# Designing a minibinder for a Chloroflexota response regulator

The target is a response regulator transcription factor from Chloroflexota, possibly just one domain of it. The site comprises a β-strand, nearby loops and a helix face.

Target sequence: MRQIKEALPETAVVMLTVRDDDDKLFEALKNGAQGYLLKEIRSQDMLAMLRGVMRGEAALSPALAGRVLTEFRRLSRRGFVKADDDCGLTEREQQVLLKVSEGATDKEIAESLTISLNTVKTHIRNILSKLQVSSRREAAKVAKSKGLV

Starting 74-residue minibinder: DPYMVLYAYRLARQIRREDPGATVEVDVFVDDGRTIVRIRVTYPDGTVTDYIFVPVEPDDDGIFYVIIQRYRAN

The binder's fourth strand pairs with the target's strand, while its first helix lies against the target's helix. All structures and outcomes here are computed, not measured. Each round mutates the running best, initially the starting design.

## Round 1

Binder G62 makes a backbone hydrogen bond with target V18, Q69 touches target T11, and R70 contacts target E10 and M54. Is the target predicted to be bound less tightly after G62→Q + Q69→H + R70→H?

Prediction: No, about equally tightly, so the starting design stays. Q62 adds packing against target V18, but both histidines make little contact. The lost salt bridge to target E10 may be dispensable or compensated.

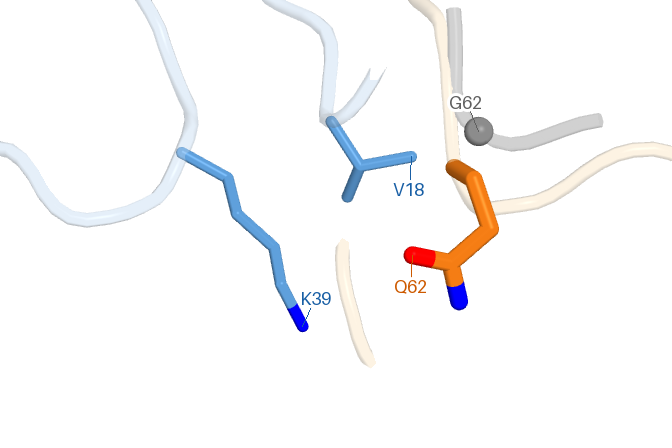
G62→Q near target V18 and K39, with the old side chain gray, the new orange and target residues blue. The close-ups each come from a single predicted structure, whose polar contacts are dashed; the text goes by what most predictions agree on, which may be fewer bonds.

## Round 2

Binder helix residue L11 rests against target L47 and L50, while loop residue D61 grazes target V18 and R19. In the model, does L11→K + D61→Q tighten or loosen the complex?

Prediction: It loosens the complex greatly and is discarded. The variant cannot be placed reliably, leaving its contacts unknown. A charged lysine facing nonpolar leucines is a plausible cause, though not tested alone.

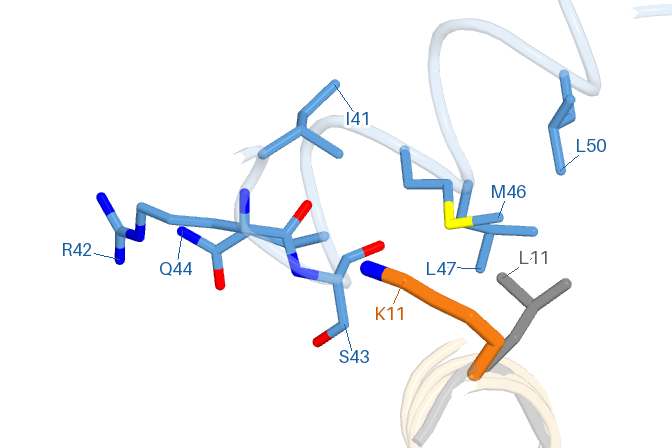
L11→K, overlaid on the earlier pose, near target M46, L47 and L50.

## Round 3

On the binder's pairing strand, I63 touches target M15 and K24, and I68 touches target L50 and M54. Where does I63→E + I68→V land relative to the running best?

Prediction: Above it, becoming the running best. E63 hydrogen-bonds to target T17, and the smaller V68 preserves isoleucine's contacts. Binder V66 now reaches target L50, and R72 forms a salt bridge with target E10. The strand may sit better, through either mutation or both.

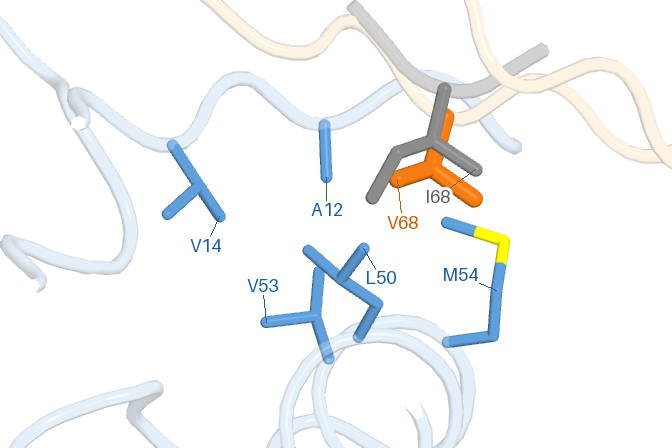
I68→V beside target A12, L50 and M54.

## Round 4

Binder I15 touches target L47, E57 has no stable partner, and E63 hydrogen-bonds to target T17. Will modelled binding be weaker after I15→L + E57→D + E63→D?

Prediction: No, about the same, so none is kept. L15 and D63 retain those partners. Salt bridges appear from D63 to target K24 and from binder D60 to target R19, perhaps adding little because water competes for charged groups.

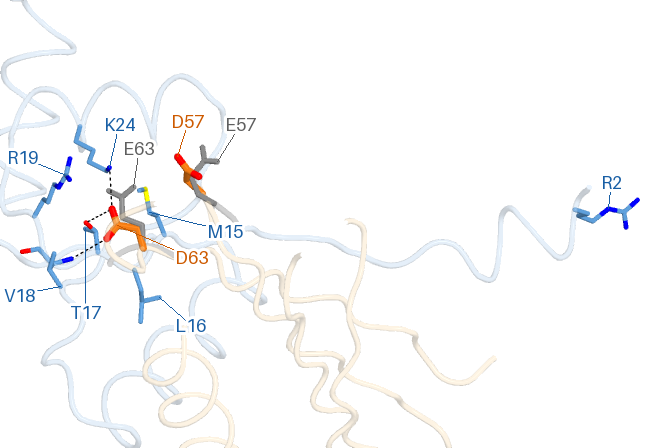
E63→D + E57→D with target T17, R19 and K24.

## Round 5

Binder Q69 lies against target T11, and R72 pairs with target E10. Does Q69→K + R72→N tighten or loosen the modelled complex?

Prediction: Neither, and the running best stands. K69 touches target P9 and T11, while N72 gives up the salt bridge, suggesting that this charge pair is not essential.

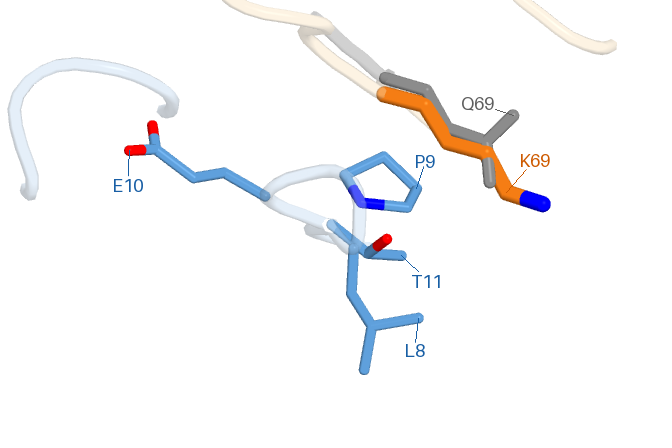
Q69→K near target P9, E10 and T11.

## Round 6

Midway along the binder's pairing strand, V66 contacts target L50 and I67 skims target T11 to V13. Where does V66→T + I67→S land against the running best?

Prediction: Below it, and both are dropped. T66 keeps its backbone bond to target V14 and touches target M46 and L50, while S67 remains peripheral. Binder Q69 loses target T11, and R70 loses its bonds to target E10. Hydroxyl groups may suit this largely nonpolar stretch poorly and unsettle the strand's end.

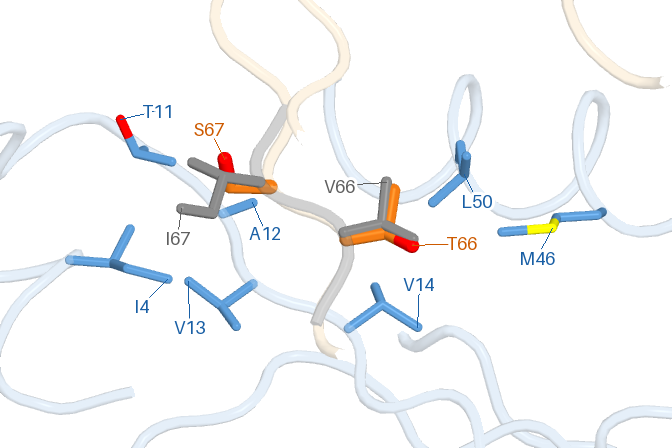
V66→T + I67→S with target V13, V14, M46 and L50.

## Round 7

Binder Q14 meets target S43, Q44 and L47, P58 has no lasting contact, and Y65 covers target V13 and M15. Is the target expected to be held less tightly after Q14→D + P58→D + Y65→R?

Prediction: No, about as tightly, and nothing carries forward. D14 hydrogen-bonds to target S43 and the backbone of target Q44. R65 keeps tyrosine's partners, probably using the hydrocarbon part of its side chain.

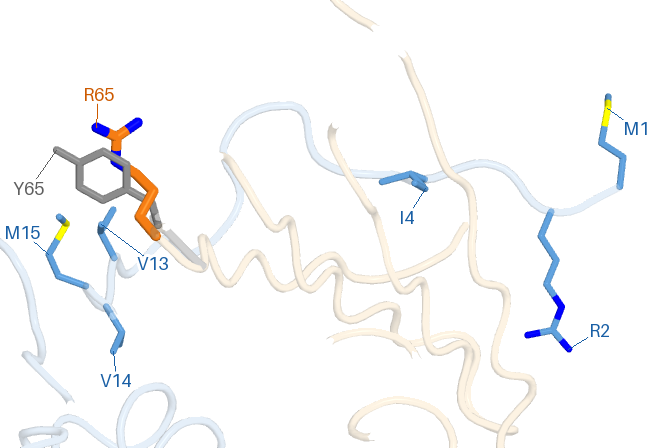
Y65→R beside target V13 and M15.

## Round 8

Binder E63 hydrogen-bonds to target T17, and V66 touches target L50. In the model, does E63→L + V66→I tighten or loosen the complex?

Prediction: Neither, so the running best stays. L63 lies against target M15 and T17, and I66 additionally reaches target L16. Added nonpolar contact may offset the lost hydrogen bond.

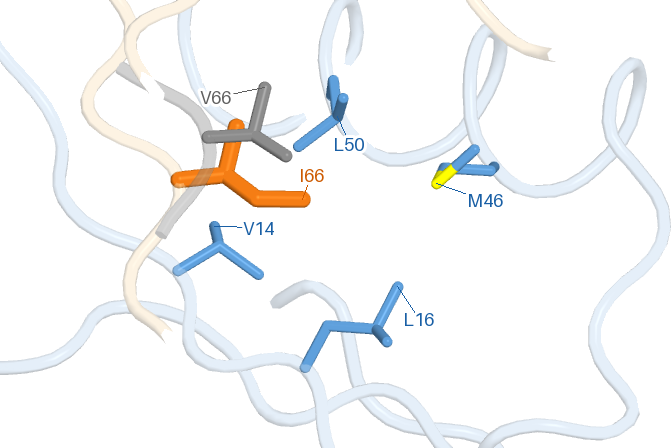
V66→I among target V14, L16, M46 and L50.

## Round 9

Binder Y65 touches target V13 and M15, V68 touches target L50 and M54, and R70 contacts target E10 and M54. Where does Y65→F + V68→K + R70→Y land relative to the running best?

Prediction: Below it, and the variant is discarded. F65 keeps its partners, while Y70 retains only the backbone bond to target E10. K68 hydrogen-bonds to the backbone of target L50 but brings charge into a nonpolar patch. That seems the likeliest cost, since losing R70 is tolerated in round 1.

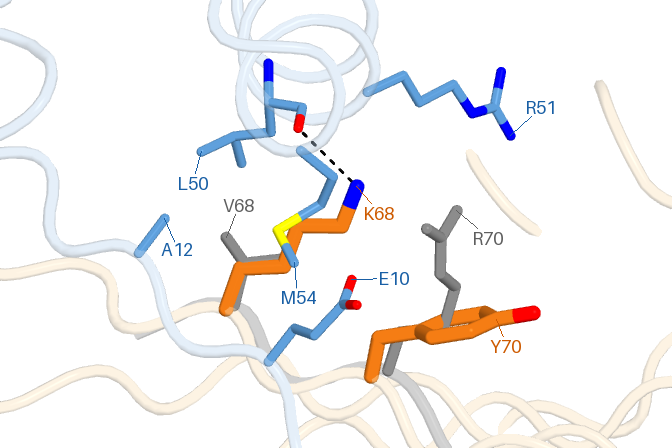
V68→K + R70→Y near target E10, L50 and M54.

## Round 10

Binder I15 touches target L47, and Y51, on the third strand, touches target L50. Will predicted binding weaken after I15→L + Y51→R?

Prediction: No, it stays about level, and neither is adopted. L15 still meets target L47. The binder's new arginine gives up tyrosine's packing and sits near the like-charged target R51. The contacts do not explain why this is tolerated.

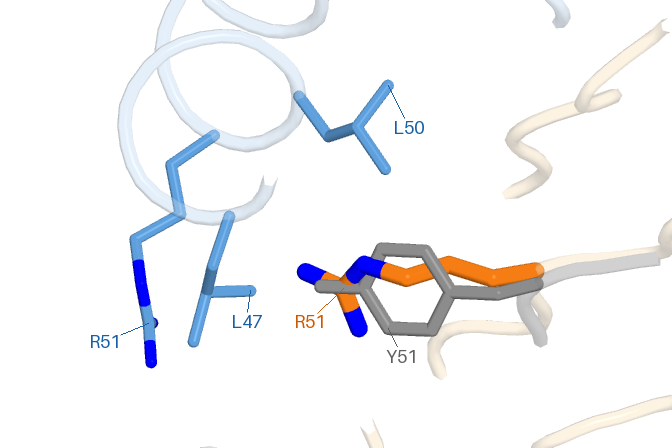
Binder Y51→R near target L47, L50 and R51.

## Round 11

Binder loop residue G62 now only brushes target L16, T17 and K39, while E63 hydrogen-bonds to target T17. Does G62→E + E63→L tighten or loosen the computed complex?

Prediction: Neither, and the running best remains. E62 gains backbone bonds to target T17 and V18 and a salt bridge to target R19. L63 packs without glutamate's hydrogen bond, and binder R72 loses its salt bridge, so gains and losses may cancel.

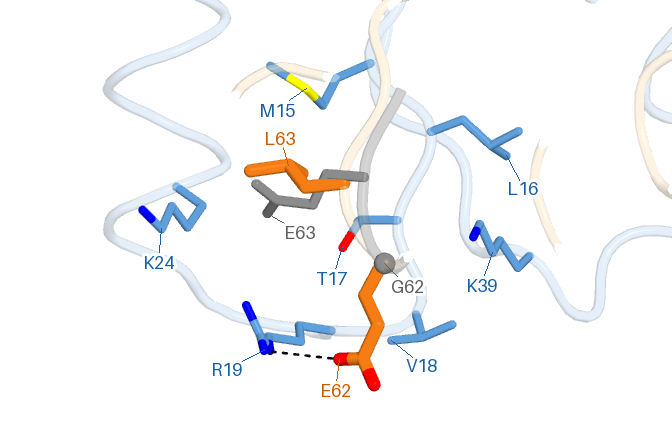
G62→E + E63→L with target M15, T17, V18 and R19.

## Round 12

Binder L11 touches target L47, E57 lacks a regular partner, and E63 bonds to target T17. Where does L11→G + E57→G + E63→I stand against the running best?

Prediction: Below it, so all are dropped. G11 hardly reaches target L47, G57 stays unengaged, and I63 touches target T17 and R19. Glycine removes nonpolar packing and tends to destabilize helices, making position 11 a suspect, though the other mutations may contribute.

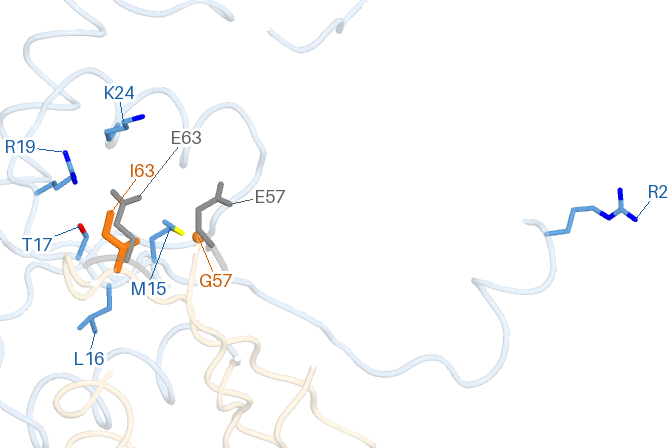
E63→I + E57→G with target T17, R19 and K24.

## Round 13

Binder V54, on the third strand, has no consistent target contact, and G62 grazes target L16, T17 and K39. Is the target predicted to be bound less tightly after V54→E + G62→E?

Prediction: No, more tightly, and this becomes the running best. E62 makes backbone bonds to target V18 and K39 and a salt bridge to target R19, while E54 has no steady partner. Glutamate plausibly suits these basic loops, but round 11 includes it without benefit. The gain may depend on keeping binder E63 or on an indirect effect of E54.

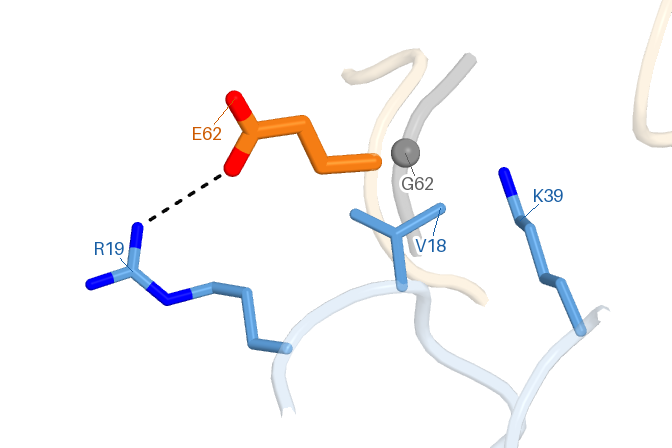
G62→E beside target V18, R19 and K39.

## Round 14

Binder Y3 brushes target K39, F64 touches target L16 and K39, and V66 touches target L50. In the model, does Y3→F + F64→L + V66→I tighten or loosen the complex?

Prediction: It tightens the complex, and all three carry forward. F3 has no stable contact, while L64 and I66 keep their backbone bonds and both press against target L16. Binder R70 gains a hydrogen bond to the backbone of target M54. The aliphatic pair may fit better together, but no mutation earns sole credit, and V66→I also appears in round 8 without a gain.

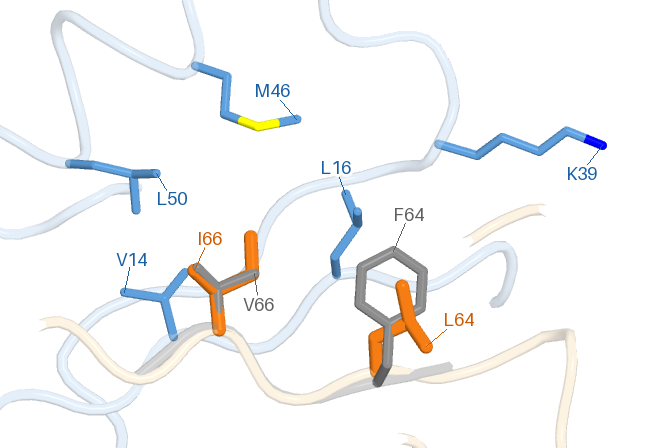
V66→I + F64→L near target V14, L16 and L50.

## Round 15

Binder Y7 touches target L16 and hydrogen-bonds to the backbone of target K39, while L11 touches target M46 and L47. Where does Y7→M + L11→V land relative to the running best?

Prediction: On par, and neither is kept. V11 makes only glancing contact, but M7 and binder I66 now meet target M46, possibly compensating.

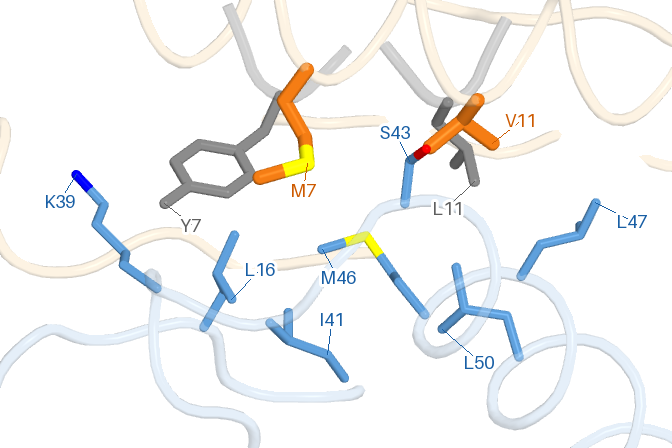
Y7→M + L11→V with target K39, M46 and L47.

## Round 16

Binder G21, in a loop, and R34, on the second strand, have no persistent target contacts. Will modelled binding be weaker after G21→N + R34→Y?

Prediction: No, about the same, and the running best stays. Neither new residue engages the target, which probably explains the result.

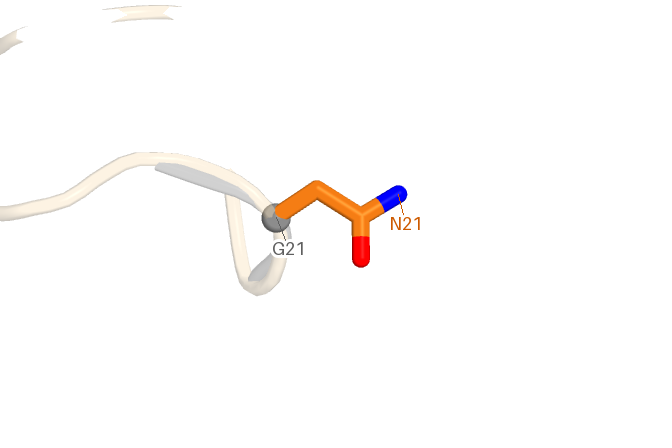
G21→N, with no target residue close enough to show.

## The best design

Final sequence: DPFMVLYAYRLARQIRREDPGATVEVDVFVDDGRTIVRIRVTYPDGTVTDYIFEPVEPDDDEELYIIVQRYRAN

Rounds 3, 13 and 14 together give Y3→F + V54→E + G62→E + I63→E + F64→L + V66→I + I68→V. This design is predicted to be far better than the start, and its interface is modelled with confidence.

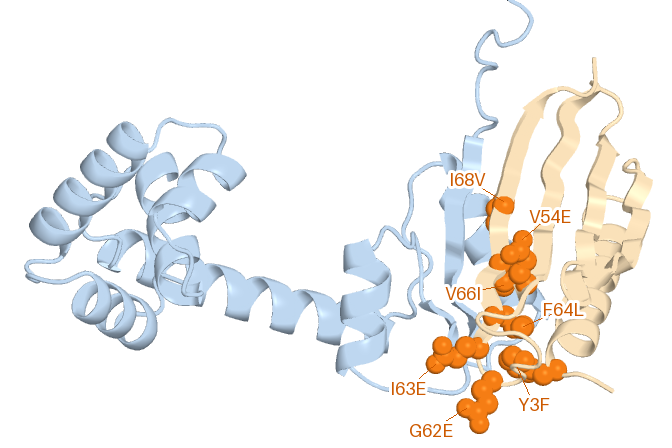
The final complex, with the target pale blue, the binder pale orange and side chains that differ from the start as orange spheres.

## What this target wants from a binder

The predictions favor backbone pairing of binder positions 62, 64, 66, 68 and 70 with target V18, L16, V14, A12 and E10, respectively. Aliphatic side chains at 64, 66 and 68 cover target L16, L50 and M54. Glutamates at 62 and 63 complement target R19, although position 63 also accepts aspartate or leucine.

On the binder's helix, they favor nonpolar residues at 11 and 15 facing target L47, with binder E18 and D19 pairing with target R51. Binder positions 7, 14, 51, 65, 69 and 72 appear more tolerant.

The changes to avoid, inferred from combined mutations, are lysine at 11 or 68, glycine at 11, and small polar residues together at 66 and 67. Extra salt bridges do not reliably improve predicted binding.